# A nanobody against a Hyphomicrobiales glyoxalase

A histidine sits on a β-strand of our target, a glyoxalase from Hyphomicrobiales, offering a ring that can both pack and hydrogen-bond. Nearby loops carry charged and aromatic side chains. The binder is a nanobody, and both chains are numbered sequentially, without an antibody numbering scheme. Every structure here, and every verdict on whether binding rises, falls or holds, is computed rather than measured.

Target sequence: MSKLRHVALIVSDPEASAAFYEKAFGMTRCGTARRGIYMTDGMMNLALLKKEGEKERLGVFHFGMWVEDLDKAEKAIQGAGGSYLTGRPTSPNSFYEAKYRDPDGIVFDVTHTGWAGAKQ

Starting nanobody: QVQLQESGGGLVQPGGSLRLSCAASGSISGSDLPGWYRQAPGKQREPVAISDYDSPAEYAEPVKGRFTISRDNAQNKVYLQMNSLKPEDTAVYYCWLLEWATSEESWGQGTQVTVSS

The two are predicted to dock like this:
């Protein structure tokens, strides 16, 4: 079983963005990232990440799939024309974000341990 | 698209060391994924080392413990330190950069590494 559970945004001010999503949609804060704030609606993790450097653009950055079994998911990704990039865990209980590419080369995260606030 | 230029390849005896350098024509962001690939004669190009901005670098199994990727963001350079070299490390080594925000890849032209007695 696989579910879309993570979307990351590049924002100018994670605190201001968190306040916006709280006020507009009733989202709640559920953790911190290296450069930002994790929000949730009870189903998804929304990461609000502070822009770093001139090359990054404000907007949707990447997404992540929760999977029950990483080995099965990797086989399914490869069988559908995707590829492994990096980030498989060295320990079964460590948080991780394994990175894959779809057939267009778009990088996305995969994890079986889940994101803060996200269901399942 | 960033241009990449490798240097530091050459002929070396088994057990020796080399340090490959890759100069990038533009900034390397903390979100970018620099790496090294190699291609031996008659084989497909394969990943050797990939650096991730929030995770430890990942290495191909045959080079773990012998090779180290590093970066110098101030000089827009990426390095591969290769120790305890073996004849099976003989290949053309390519610098690689994935710009995550745009999904654009850049490749260097390659530098030859030859390990022989």
């Amino acid at each position: 079983m696989s579910k879309l559970r993570h979307v990351a945004l590049i924002v100018s001010d994670p605190e201001a963005s968190a306040a916006f999503y709280e006020k507009a949609f009733g989202m709640t804060r559920c953790g911190t990232a290296r450069r930002g704030i994790y929000m949730t609606d009870g189903m998804m993790n929304l990461a609000l990440l502070k822009k770093e450097g001139e090359k990054e653009r404000l907007g949707v950055f990447h997404f992540g799939m929760w999977v029950e079994d990483l080995d099965k998911a990797e086989k399914a990704i490869q069988g559908a024309g995707g590829s492994y990039l990096t980030g498989r865990p060295t320990s079964p209980n460590s948080f991780y974000e394994a990175k894959y590419r779809d057939p267009d080369g778009i990088v996305f995260d995969v994890t079986h341990t889940g994101w803060a606030g996200a269901k399942q | 698209q960033v241009q990449l230029q490798e240097s530091g390849g050459g002929l070396v005896q088994p057990g020796g060391s080399l340090r490959l350098s890759c100069a990038a024509s533009g900034s390397i962001s903390g979100s970018d994924l620099p790496g090294w690939y190699r291609q031996a004669p008659g084989k497909q190009r394969e990943p050797v080392a990939i650096s991730d901005y929030d995770s430890p670098a990942e290495y191909a199994e045959p080079v773990k413990g012998r090779f180290t990727i590093s970066r110098d963001n101030a000089q827009n350079k990426v390095y591969l330190q290769m120790n305890s070299l073996k004849p099976e490390d003989t290949a053309v080594y390519y610098c690689w950069l994935l710009e995550w925000a745009t999904s654009e890849e850049s490749w260097g032209q390659g530098t030859q590494v030859t390990v022989s007695s």

Initially, the binder's Trp100 rests against that histidine, His62, and against target Phe61, Lys99 and Val107. CDR1 lies along target Lys55 and Glu56, while CDR2 reaches target Arg34 and Thr86. Each variant is made from the parent sequence, meaning the best design so far.

## CDR1 and CDR3 near target Lys55 and Arg101

The call for G26L is that predicted binding is down. Neither glycine nor leucine at this CDR1 position keeps a steady hold on the target, so contacts do not explain the loss.

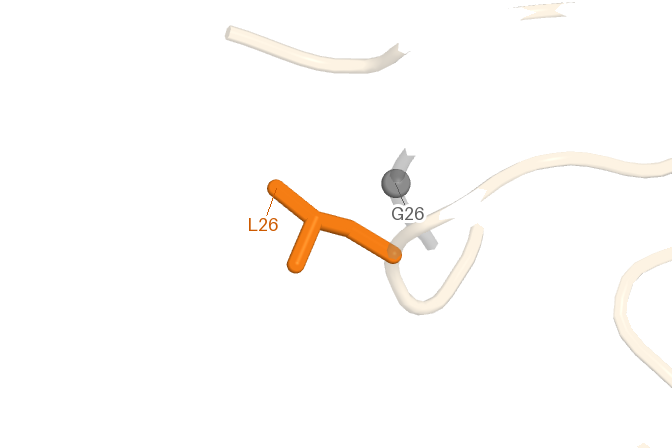
G26L, with the old residue in gray and the new in orange; target residues, blue in other close-ups, are too distant to be drawn. These views use one predicted model apiece and draw its polar contacts as dashes; the text follows the consensus of the predictions, so the two can differ.

Taken together, S27A and L98P weaken predicted affinity. In CDR1, Ala27 still touches target Lys55 but lacks the backbone hydrogen bond that Ser27 makes to it. In CDR3, Pro98 lies against target Leu85, whereas Leu98 meets Arg101. The binder shifts, and its Asp54 loses a salt bridge to target Arg34. Proline may distort CDR3, although neither substitution is tested alone.

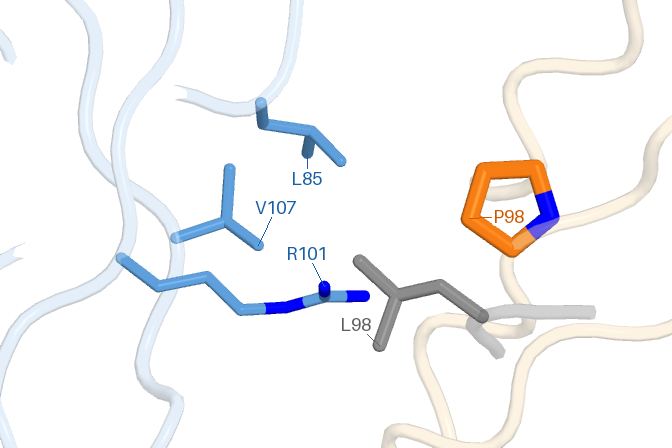
L98P with target Leu85, Arg101 and Val107.

## CDR2 and the strands around target His62

With D54E, E58Q and S103Q, predicted binding goes up. The binder settles differently, and position 54 trades its salt bridge with target Arg34 for a backbone hydrogen bond to that residue. The glutamate, one methylene longer than aspartate, hydrogen-bonds to target His6, Tyr38 and His62 and lies against Leu49. These partners plausibly offset the like charge of target Asp109 nearby.

Position 58 leaves target Tyr84, Thr86 and Gly87 for Phe95 and Tyr96, where glutamine bonds to the Tyr96 backbone. In CDR3, Gln103 makes a backbone hydrogen bond to target Arg101, which serine only grazes. The credit cannot be divided, and all three substitutions enter the parent sequence.

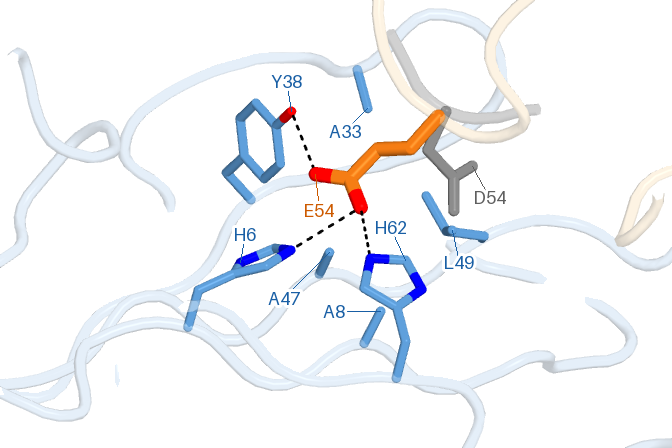
D54E, with the old binder laid onto the new pose, among target residues including His6, Tyr38, Leu49 and His62.

The binder bearing Y53N and W100V is predicted to fall far short of the parent sequence. Tyr53 lies against target Phe61 and His62 and hydrogen-bonds to Asp109, whereas Asn53 merely brushes Arg34. Val100 keeps tryptophan's contacts with target Phe61 and Val107 but misses His62, and the binder shifts. Removing both aromatic side chains probably leaves this surface poorly covered.

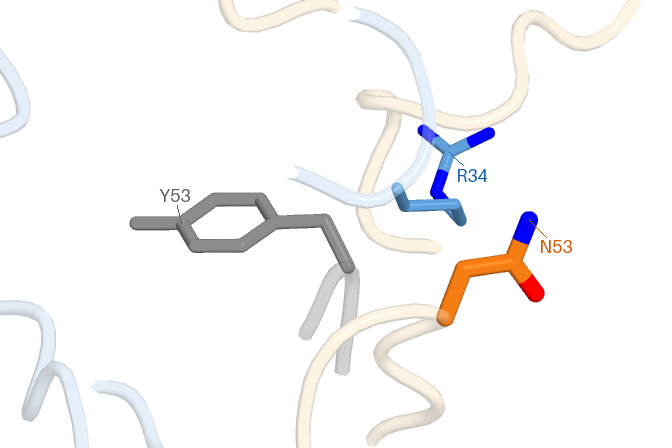
Y53N beside target Arg34, with the old binder laid onto the new pose.

For E54D with S55K, the call is that computed binding is sharply down. No reliable complex emerges, so the new contacts are unknown. Aspartate may not reach the target histidines that Glu54 engages, and lysine puts a long cation where Ser55 meets target Tyr96, but either explanation is conjecture.

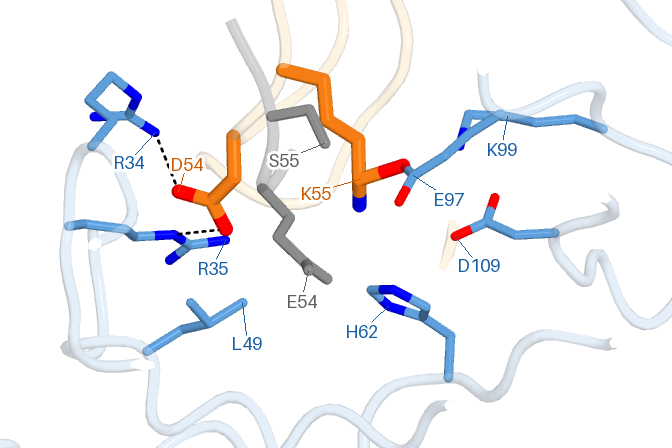
E54D and S55K with target residues including Arg34, His62, Glu97 and Lys99.

The combination S27R, Y53V and S55D lowers modelled affinity. Arg27 keeps the backbone bond to target Lys55 and adds a salt bridge to the target's own Glu54. Val53 retains target Phe61 but loses tyrosine's contacts with His62 and Asp109. Asp55, still against target Tyr96, sits near the like-charged Glu97 and bonds to Tyr38, which the binder's Glu54 releases. The salt bridge from binder Asp52 to target Lys99 also goes. Disruption in CDR2 seems to outweigh any gain in CDR1.

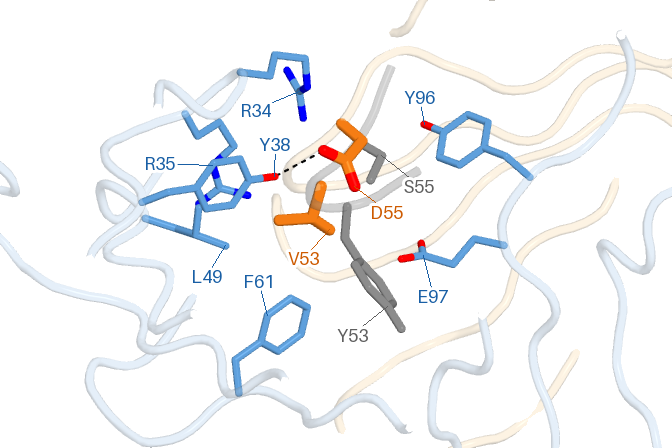
Y53V and S55D with target residues including Tyr38, Phe61, Tyr96 and Glu97.

## The target loops carrying Lys55, Tyr96 and Arg35

With S29R, expected binding goes down. Ser29 nestles against target Lys55 and Glu56. Arginine still touches Lys55 but brings positive charge beside it, and binder Ser27 loses its hold on that lysine. Repulsion, bulk or both could be responsible.

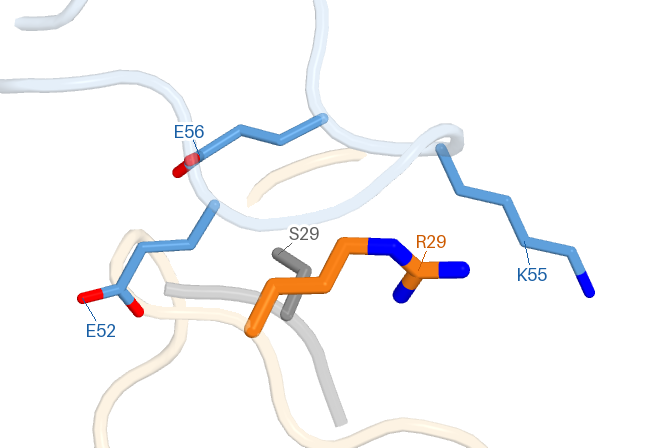
S29R with target Glu52, Lys55 and Glu56.

The binder bearing S55G is predicted to outperform the parent sequence. Serine rests on target Tyr96, while glycine scarcely touches it and the neighboring binder Pro56 packs there instead. Glycine has no side chain and permits unusual backbone angles, so it may let CDR2 seat more comfortably. S55G is carried forward.

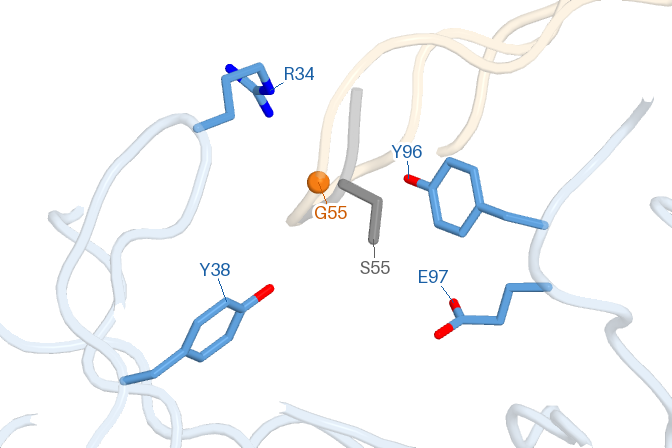
S55G with target Arg34, Tyr38, Tyr96 and Glu97.

The prediction for G55T with W100M is that binding is down. Thr55 restores packing on target Tyr96, but binder Pro56 loses its backbone hydrogen bond there. Methionine, like valine before it, reaches target Phe61 and Val107 but not His62, suggesting that an aliphatic chain covers less than tryptophan's broad ring. Binder Tyr53 also lets go of target Asp109. Either substitution could account for the decline.

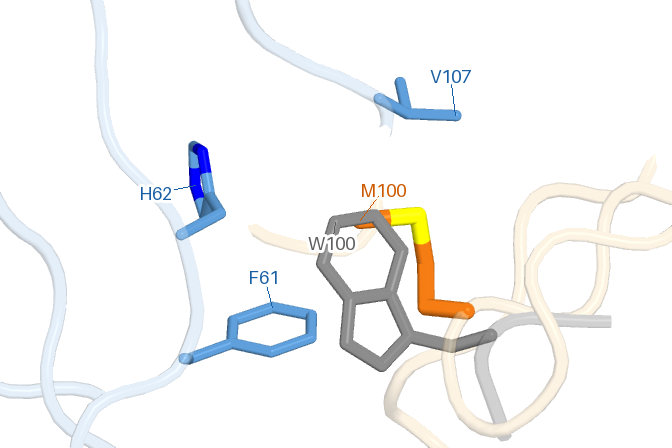
W100M with target Phe61, His62 and Val107.

The pair G30N and A57P improves predicted affinity. Asn30 keeps glycine's backbone bond to target Arg35, packs against that arginine and hydrogen-bonds to Glu52. Binder Asp32 gains a salt bridge to target Lys55. Position 57 only skims target Tyr96 before and after, although proline might stiffen CDR2. Both substitutions join the parent sequence, their separate contributions unresolved.

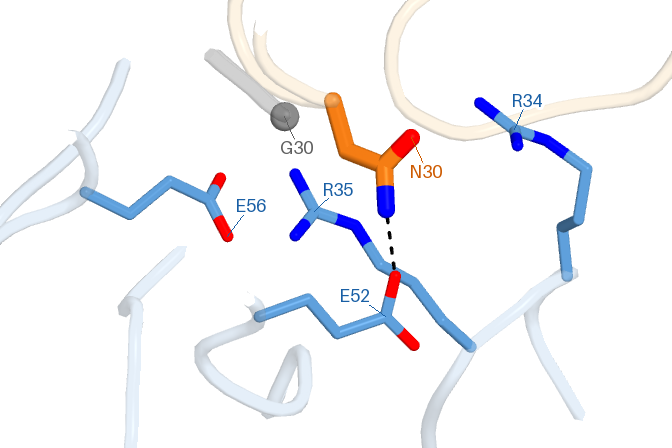
G30N with target Arg34, Arg35, Glu52 and Glu56.

With S29W, modelled binding goes down. Tryptophan spreads over target Glu52, Gly53 and Lys55, where serine now meets only Lys55. However, binder Ser27 and Asn30 lose their backbone bonds to the target, and Asp32 its salt bridge. Since arginine also fares worse here, large side chains probably displace CDR1.

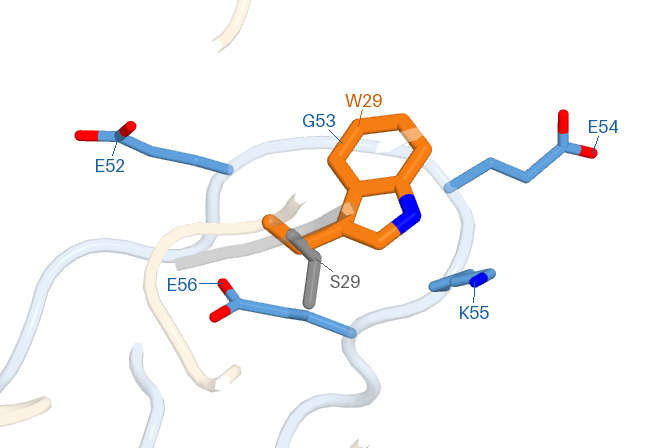
S29W with target residues Glu52 through Glu56.

## CDR2 along target Phe95 and Tyr96

The binder bearing G55D and P56L is expected to underperform the parent sequence by a wide margin. Unlike glycine, Asp55 forms a salt bridge with target Arg34, but Leu56 gives up proline's packing and backbone bond at Tyr96. Binder Tyr53 also loses its hydrogen bond to target Asp109. The glycine and proline may together shape a turn that positions their neighbors.

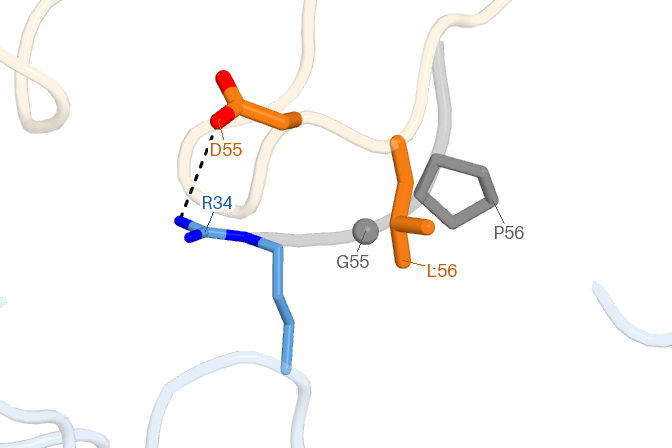
G55D and P56L beside target Arg34, with the old binder laid onto the new pose.

The call for Q58K is a large drop in predicted binding. Gln58 lies along target Phe95, Tyr96 and Glu97 and hydrogen-bonds to the backbone of Tyr96 and Glu97. Lysine keeps only the Phe95 contact, and binder Glu54 loses its bond to target Tyr38. An amide both donates and accepts hydrogen bonds, which probably suits exposed backbone better than an ammonium group that only donates.

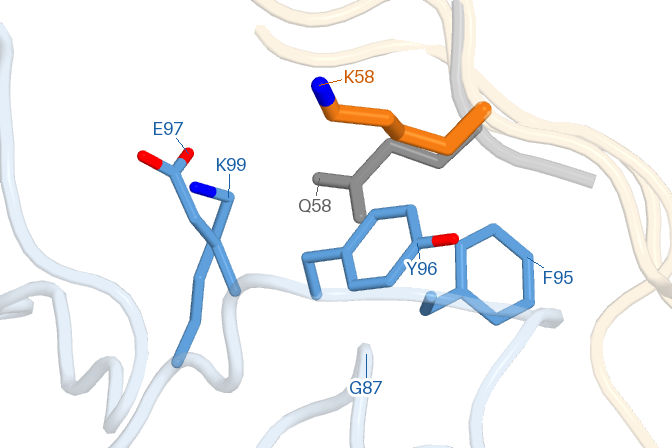
Q58K with target residues including Phe95, Tyr96 and Glu97.

## Contacts around target Arg35 and Lys99

N30D leaves predicted affinity about as it is. Aspartate preserves the contacts with target Arg35 and gains a salt bridge to Arg34, but faces Glu52 as a like charge where asparagine makes a hydrogen bond. The effects may cancel, and the parent sequence keeps Asn30.

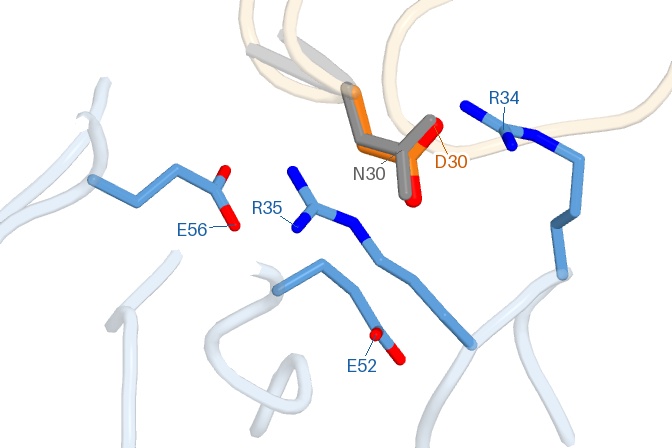
N30D with target Arg34, Arg35, Glu52 and Glu56.

With N30A and L33V, computed binding stays roughly put. Ala30 retains the backbone bond to target Arg35 and touches Glu52 without bonding to it. Val33 meets target Lys99, as leucine does. The asparagine side chain thus looks dispensable, at least alongside Val33. Neither substitution is kept.

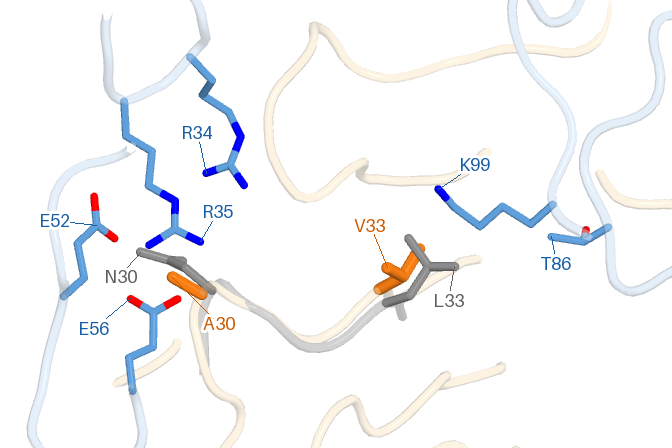
N30A and L33V with target residues including Arg35, Glu52 and Lys99.

The binder bearing N30I, L33W and I50S is predicted to do far worse than the parent sequence. It cannot be placed on the target with confidence, so no new contacts explain the result. Isoleucine adds branching beside target Arg35, tryptophan may crowd Lys99, and serine removes the hydrophobic side chain that rests on Thr86 and Phe95. Any of these could contribute.

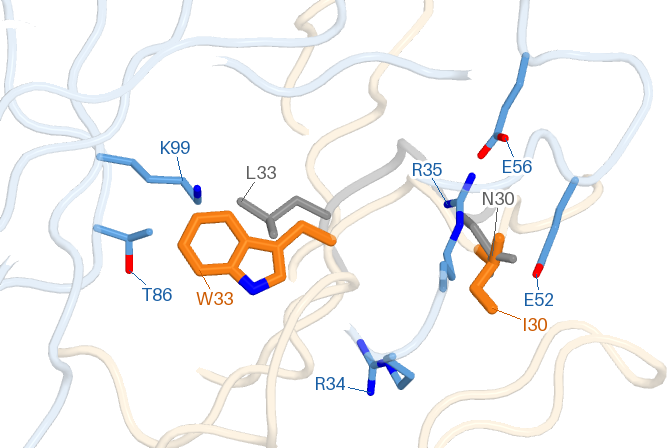
N30I, L33W with target residues including Arg35, Thr86 and Lys99.

## The interface as a whole

The best design carries G30N, D54E, S55G, A57P, E58Q and S103Q, and is predicted to bind far better than the starting nanobody, with a confidently modelled interface.

Final nanobody: QVQLQESGGGLVQPGGSLRLSCAASGSISNSDLPGWYRQAPGKQREPVAISDYEGPPQYAEPVKGRFTISRDNAQNKVYLQMNSLKPEDTAVYYCWLLEWATQEESWGQGTQVTVSS

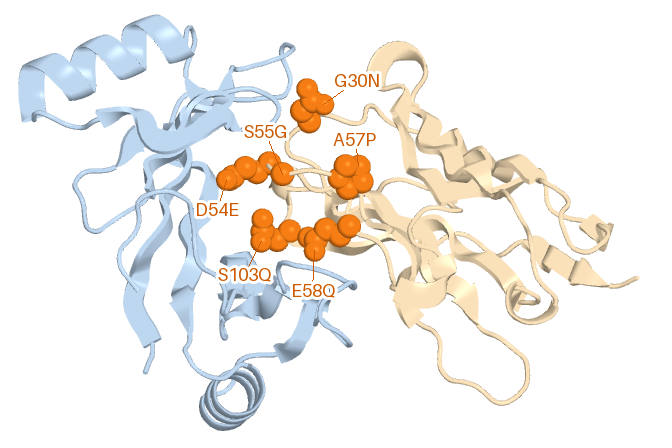
The whole final complex, with the target pale blue, the binder pale orange and side chains that differ from the start as orange spheres.

The predictions favor a binder that covers target Phe61 and His62 with aromatic side chains, Tyr53 and Trp100, and extends Glu54 toward target His6, Tyr38 and His62. That evidence comes from combined substitutions. Single substitutions support glycine at binder position 55, next to Pro56, and glutamine over lysine at 58, where the amide pairs with the target backbone.

In CDR1, the predictions favor a small residue at position 29 and intact backbone bonds to target Lys55 and Arg35, while position 30 accepts asparagine, aspartate or, with Val33, alanine. They argue against bulk at 29, side chains at 55 and smaller replacements for the aromatic pair. An added salt bridge or a broader contact is not expected to help when it disturbs the hydrogen bonds that seat these loops.